The starting design is a helical, 92-residue minibinder that lies with its second helix across the HTH-type transcriptional repressor RspR.

Target sequence: MQPLSGRDKAYQFVRDQVLSSPAATGTFLNEQELATRIGVSRTPVREALLMLQSEGLVEMVPKRGAHVPAMSGRQIAELMDLRGVLERHAASRALRAGDAPIAAMQHALHQQELLMNSDSTDAPKEFIDWDGKFHQSLIDSAGSDLLSRTYAGLRARQLRVGLSALFTAANRQHRVCAEHQAIIDALSAGDEGLVHEKIDAHLEVTLQTLLRA

Starting binder sequence: DEFAGLTPAERAVARSLSPWMRRVFIFRVHQQRELAPLVVDPDPDAESFAYIFQLGREIAASSDDPDTLLLLRGALASERRIRREKREAARQ

This is the structural model for those sequences.
Amino acid sequence: MQPLSGRDKAYQFVRDQVLSSPAATGTFLNEQELATRIGVSRTPVREALLMLQSEGLVEMVPKRGAHVPAMSGRQIAELMDLRGVLERHAASRALRAGDAPIAAMQHALHQQELLMNSDSTDAPKEFIDWDGKFHQSLIDSAGSDLLSRTYAGLRARQLRVGLSALFTAANRQHRVCAEHQAIIDALSAGDEGLVHEKIDAHLEVTLQTLLRA
Amino acid sequence: DEFAGLTPAERAVARSLSPWMRRVFIFRVHQQRELAPLVVDPDPDAESFAYIFQLGREIAASSDDPDTLLLLRGALASERRIRREKREAARQ
């Protein structure tokens, strides 16, 4: 694994540690404290914030700095709709090519199952990280670099909503794992219609959980 | 110690939760505390109290256990009182 540049370290830190917290919503980011915490100068922090702004995750406000806007219910619904389009498409391509990534998806699910029983206080965060790997594995199996990069660009939004879903509903972790297993089972059966149905069901449950937050 | 760094109110809430929800709550509390110096917040108590209060309301809305509700109410009232005292001390 290659070492991350200062900009990439700052981008990942803000995405994973800052934007994922509901407490960041509506605040301005302290660029100097970010640089200090990450161990980089302010220049790579500014570069990372400009990248996040281009993705719509941060607003650069003149003389005020980087603002973290809220995600509306409409934006959450649009995210789930886009996920549905991309994931169903990837599933169809993977099945037709005989390249469904069963082993990778099963591995990610197994890690999520282990984390449900872990005593680590980081287990909820790691559970969401493996959730991302589960879905990205399916996307990557479609063999399209543009599709893979497009889906990866949703990761910041997915991390924010995924943690919120865990906080909103009891037993969500168990339901996610059952829903993931249903997707794997449908892929293993080679049943395109069933896989689409299980993806849609999973995303609809996720959407309804988040709209109740 | 999983309760390390938690206020008495936070510990009371954490103890009332199932094991998974306790880990989720504790992760969020630490996340919020690590975040606090990284953001500009003109009310130093607003983010911490608002988060715990919101989480407490969500637990209360999903539970009919009167002991859990009483514990939560007491913990939130204690946090509200502590915040008020800090604000008044800062003004004086």

All structures and binding effects described here are computed, and none has been measured. At one end of helix 2, binder W20 sits among target M116, A123, P124, F127, L166 and Q173. At the other, binder L35 and L38 meet a patch that includes target F13, V18 and L34, and the following loop runs alongside target T27 and F28. Each variant carries several swaps in the binder and is compared with the template, the best design up to that point.

The binder with F27->S + R28->W + V40->Q is predicted to underperform the template. Serine gives up the ring that lay against target K125 and L163, tryptophan replaces an arginine hydrogen-bonded to the backbone of target S20, and glutamine puts a polar group beside target F28. The variant cannot be placed reliably, so its own contacts are unknown.

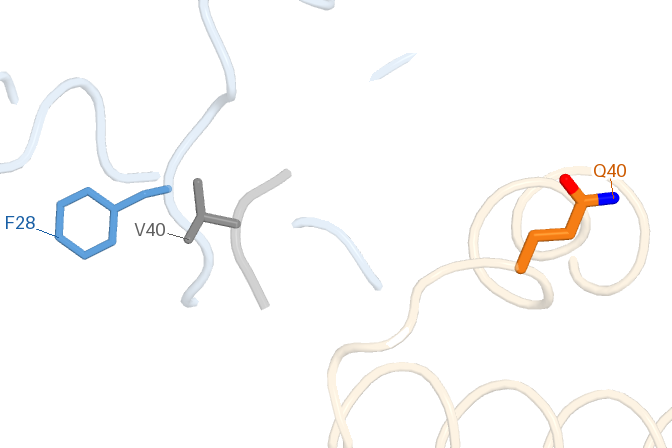
V40->Q near target F28, overlaid on the template's pose, with the old side chain gray, the new one orange and target residues blue. These views use one predicted model apiece and draw its polar contacts as dashes; the discussion ignores those that don't recur across predictions.

Predicted affinity for the M21->K + E34->D + L38->R variant goes down, and its placement is uncertain. Binder M21 rested on target F167, and L38 nestled among target F13, E33, L34 and R37. Positive charges probably suit neither site, while aspartate may be too short to keep the salt bridge from binder E34 to target R37.

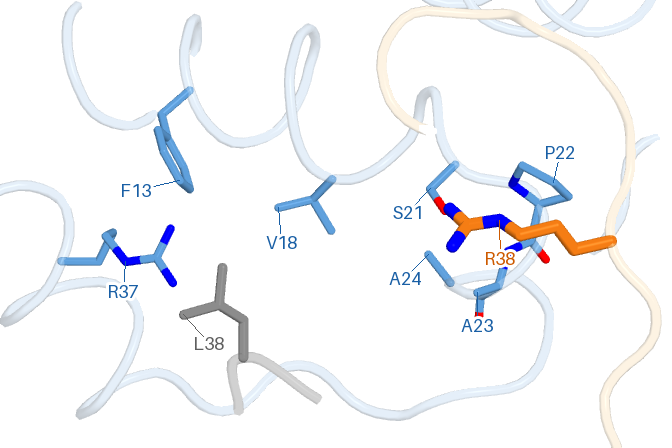
L38->R overlaid on the template's pose, near target F13, V18 and R37.

With M21->I + R23->M + L38->A, modelled binding drops, and no dependable pose emerges. Binder R23 donated hydrogen bonds to the backbone of target M116 and S118, which methionine's side chain cannot do. Alanine would leave most of the leucine's space by target F13 empty, although its share of the loss cannot be separated out.

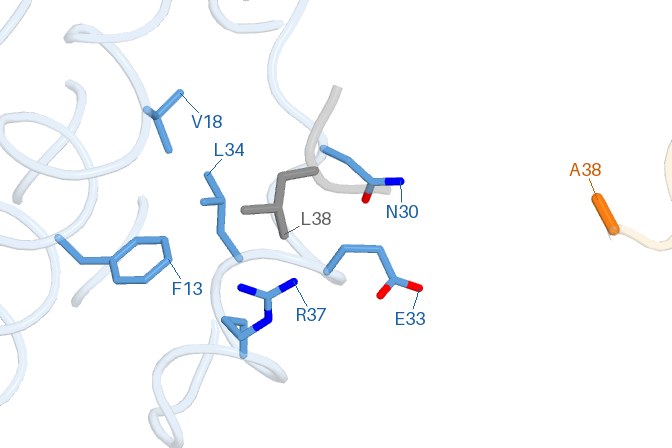
L38->A overlaid on the template's pose, near target F13, L34 and R37.

Computed affinity following R28->K + E34->A + L38->N turns out lower, again without a settled pose. Lysine keeps the charge at binder position 28, but alanine removes the partner of target R37. Asparagine is close to leucine in size, yet its amide seems a poor match for target F13 and L34.

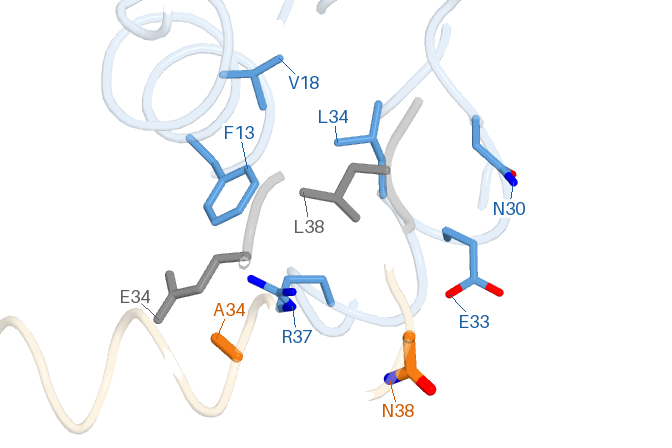
L38->N and E34->A overlaid on the template's pose, near target F13, L34 and R37.

Against the target, the Q31->N + E34->S + L35->E variant is expected to perform worse than the template. Its position is unresolved. Asparagine may fall short of the hydrogen bond from binder Q31 to target S20, and serine cannot form a salt bridge. Glutamate would bring a charge to target V18, A23 and A24, the nonpolar surface that binder L35 covered.

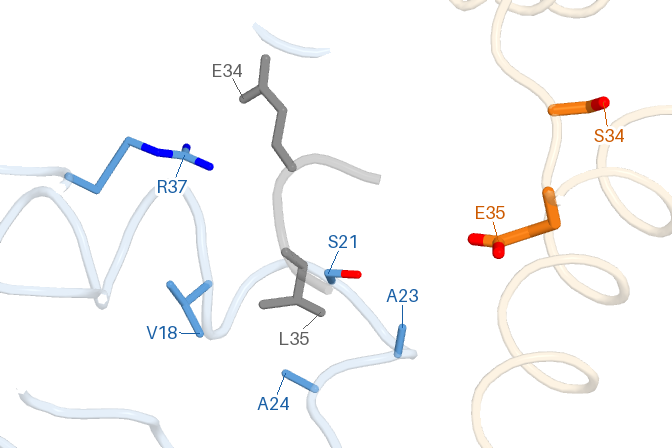
L35->E and E34->S overlaid on the template's pose, near target V18, A23, A24 and R37.

The binder with R23->F + F27->H + E34->Q + L55->K falls behind the template in predicted binding, with no trustworthy placement. Phenylalanine may be awkward where arginine reached toward target S118, and histidine offers target L163 a more polar ring. Glutamine neutralizes the partner of target R37, while lysine adds charge where binder L55 grazed target F167.

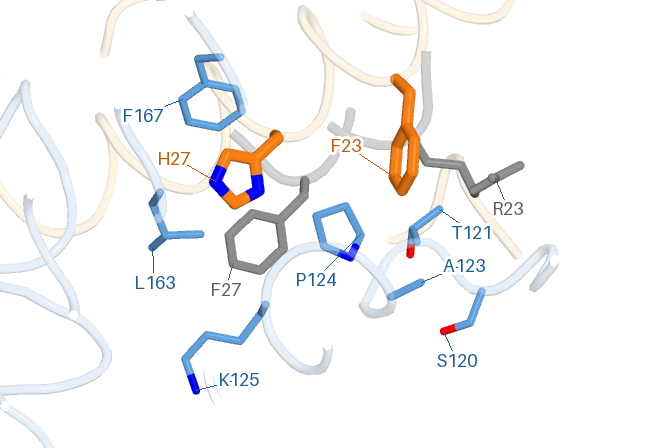
R23->F and F27->H overlaid on the template's pose, near target P124, K125 and L163.

Predicted affinity for the I26->V + L38->F + V39->A variant declines, and the pose is doubtful. All these swaps stay nonpolar, which suggests that shape matters too. Binder positions 26 and 39 offer less surface to target T121 and T27, respectively, and a rigid ring may not fit the leucine's niche.

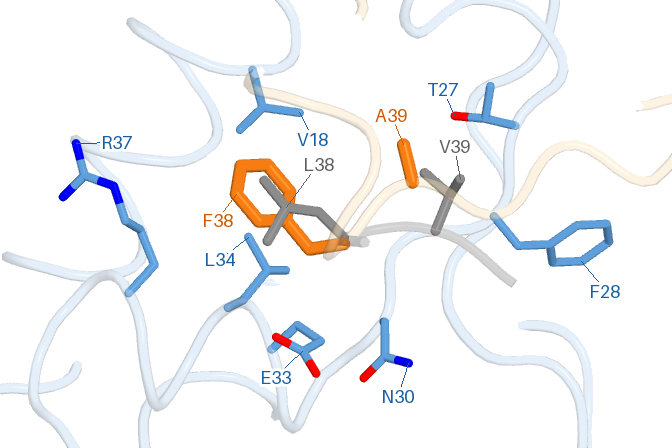
L38->F and V39->A near target T27, L34 and R37.

With R23->A + H30->R + E58->Q + E79->H, modelled binding rises sharply. Binder A23 gives up the arginine's hydrogen bonds and sits against target T121 and P124, perhaps letting the helix settle more snugly. Binder Q58, whose predecessor only skimmed target F167, now meets target T168 and A213. Binder R30 and H79, at positions that had no stable contact, brush target T121 and A23, respectively.

Elsewhere, binder A50 gains contact with target T25, while binder R28 leaves target P22, E34 loses its backbone hydrogen bond to target R37, and V40 no longer leans on target F28. No single swap can be credited, and all four pass into the new template.

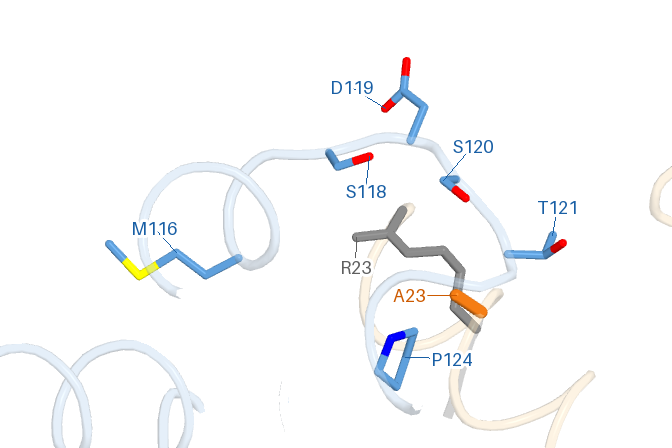
R23->A near target S118, T121 and P124.

Computed affinity following Q31->E + Y51->F + Q58->K turns out far lower, with no reliable pose. Glutamate replaces the amide that bonded to target S20 with a charged group that can only accept hydrogen bonds. Phenylalanine keeps the ring that faced target P22 and A23, and lysine brings charge to the newly formed contact with target T168 and A213.

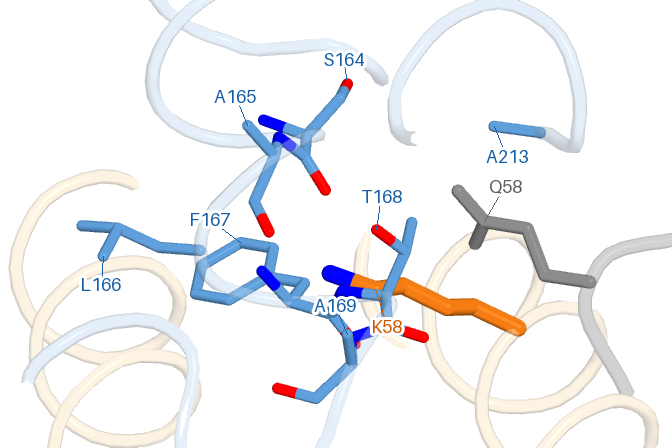
Q58->K overlaid on the template's pose, near target F167, T168 and A213.

Against the target, the Q31->T + P37->Q + A50->S variant is predicted to perform much worse than the template, and its placement is unclear. Threonine may lack the reach to target S20 and S21, and serine adds polarity beside target T25. Binder P37 made only glancing contacts, so replacing it could matter more through the shape of the helix end.

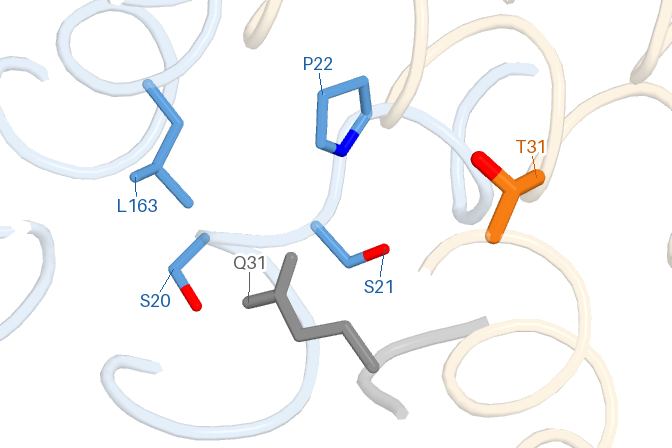
Q31->T overlaid on the template's pose, near target S20, S21 and P22.

The binder with R28->K + L35->K + E47->R + Y51->K is expected to underperform the template by a wide margin, and cannot be positioned with confidence. Lysines replace the side chains that covered target F167, V18 and P22, respectively, while binder E47 had no lasting contact. Adding charge over nonpolar surface at positions 35 and 51 is a plausible cause.

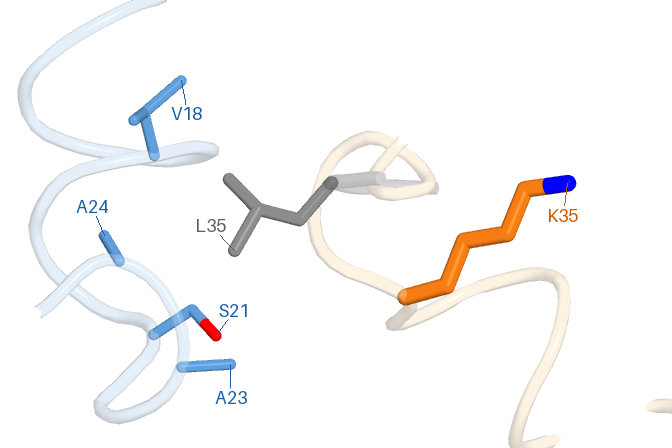
L35->K overlaid on the template's pose, near target V18, A23 and A24.

Predicted affinity for the L35->K + V39->I + R83->Q variant goes down steeply, leaving the pose in doubt. Isoleucine adds little bulk beside target T27, and binder R83 was peripheral. That makes the lysine facing target V18, A23 and A24 the likeliest cause, though it is not tested alone.

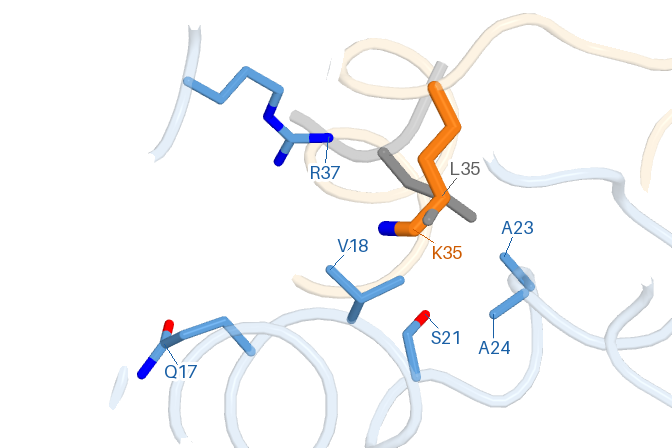
L35->K near target V18, A23 and A24.

With A23->I + P37->G + A50->I, modelled binding drops heavily, and no clear pose is found. Branched side chains replace the alanines that sat against target T121 and P124 and against target T25, and may crowd those sites. Glycine could also loosen the end of helix 2.

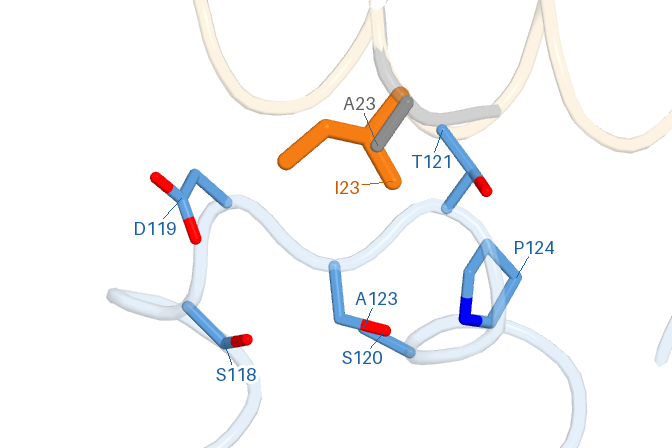
A23->I near target T121, A123 and P124.

Computed affinity following R28->E + L35->F + R57->V turns out much lower, with an uncertain placement. Glutamate shortens and reverses the charge of the side chain lying on target F167, and valine replaces an arginine that just reached target A213. Phenylalanine keeps binder position 35 nonpolar but may be too bulky beside target V18.

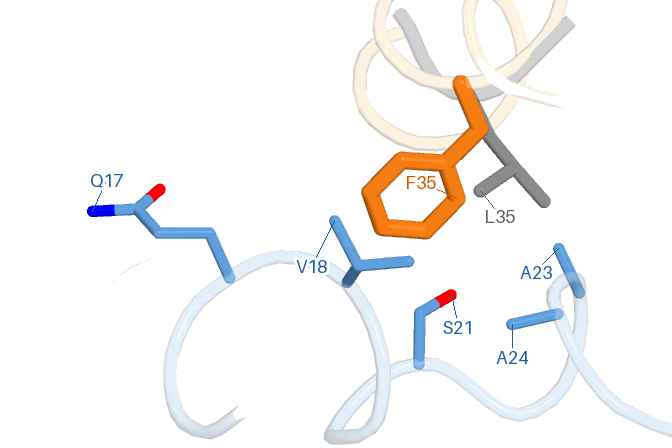
L35->F near target V18, A23 and A24.

Against the target, the D41->I + R57->Y + L72->A + H79->Y variant is predicted to perform far worse than the template. The original residues lightly touched target T27, A213, F167 and A23, respectively, and no replacement holds a stable contact. Binder A50, Y51 and Q58 lose target T25, A23 and A213, while binder W20, M21 and L71 gain target L115, A170 and F167. Helix 3 may have shifted, but these contacts do not fully explain so large a loss.

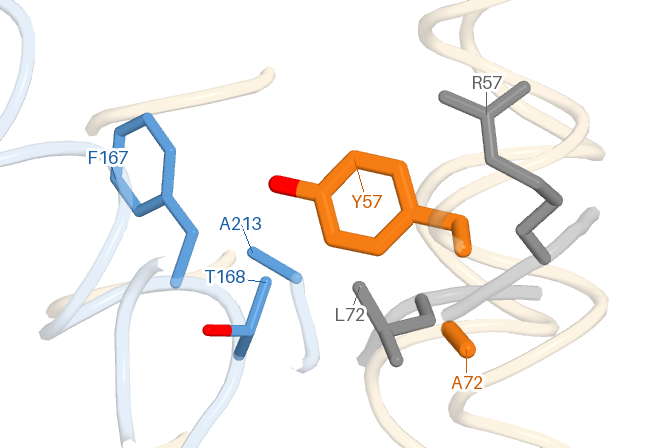
R57->Y and L72->A near target F167, T168 and A213.

The binder with A50->P + S63->R + A75->V is predicted to outbind the template. Binder P50 lies against target G26, where the alanine met target T25, and proline may also steady the start of helix 3. Binder Q31 gains a hydrogen bond to target S21, while binder F27 loses target L163. Positions 63 and 75 stay clear of the target, though they could contribute through the fold. All three swaps are carried forward as the new template.

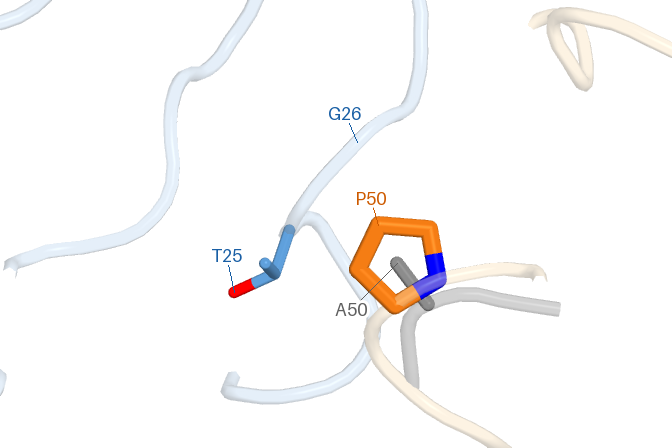
A50->P near target T25 and G26.

Predicted affinity for the A12->E + D45->E + Y51->F variant stays about the same, and the template is retained. Positions 12 and 45 make no regular contact before or after. Binder F51 meets target P22 and A23 as tyrosine did, so the hydroxyl appears dispensable, and this swap probably did not drive the loss when it came with Q31->E + Q58->K. Binder E2 gains target T121 and F27 regains target L163, while binder R30 loses a hydrogen bond to target T121.

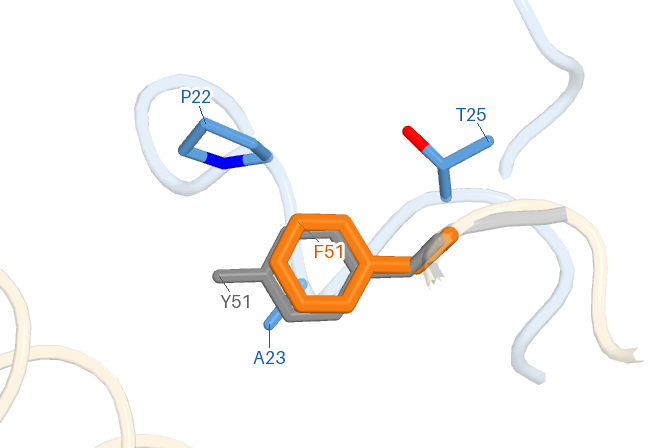
Y51->F near target P22, A23 and T25.

With P37->S + V39->H + Y51->A, modelled binding falls a long way, and the pose is unreliable. Alanine removes the ring from target P22 and A23, histidine is larger and more polar than the valine beside target T27, and serine lifts the proline's backbone constraint. Any of these could contribute.

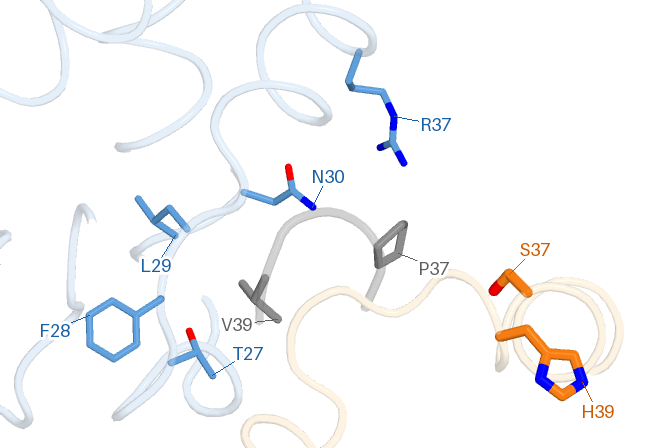
V39->H and P37->S overlaid on the template's pose, near target T27, N30 and R37.

The best design overall carries R23->A + H30->R + A50->P + E58->Q + S63->R + A75->V + E79->H. It is predicted to bind far better than the starting design, and its interface is modelled with confidence.

Final binder sequence: DEFAGLTPAERAVARSLSPWMRAVFIFRVRQQRELAPLVVDPDPDAESFPYIFQLGRQIAASRDDPDTLLLLRGVLASHRRIRREKREAARQ

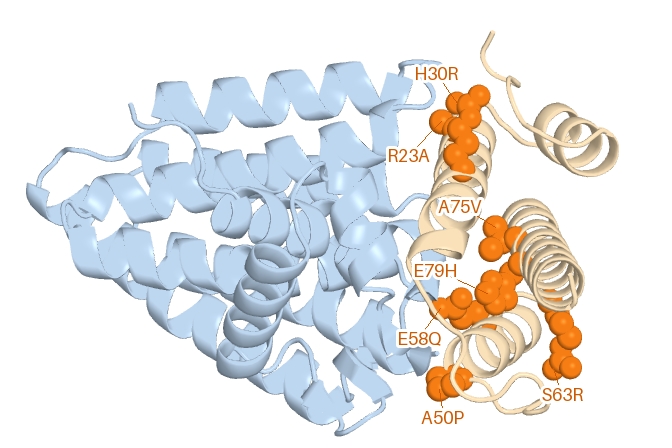
The final complex, with the target pale blue, the binder pale orange and side chains that differ from the start as orange spheres.

The predictions favor a binder that covers both ends of this site with well-fitted, largely nonpolar side chains, although the grouped swaps make each positional preference an inference. At one end, binder W20, which is never varied, fills the pocket around target F127 and hydrogen-bonds to target Q173. Binder V24, F27 and R28 cover target F167, a small residue at position 23 suits target P124, and binder I26 and R30 engage target T121.

At the other end, leucines are favored at binder position 35, against target V18, A23 and A24, and at 38, against target F13 and L34. Binder Q31 supplies a neutral hydrogen-bonding partner for target S21. Binder V39 rests on target T27, V40 pairs its backbone with target F28, P50 fits against target G26, and position 51 accepts tyrosine or phenylalanine over target P22 and A23. The predictions argue against charge or a marked change of size at 35 and 38, bulk at 23, loss of the ring at 27 or 51, and replacement of Q31 or P37.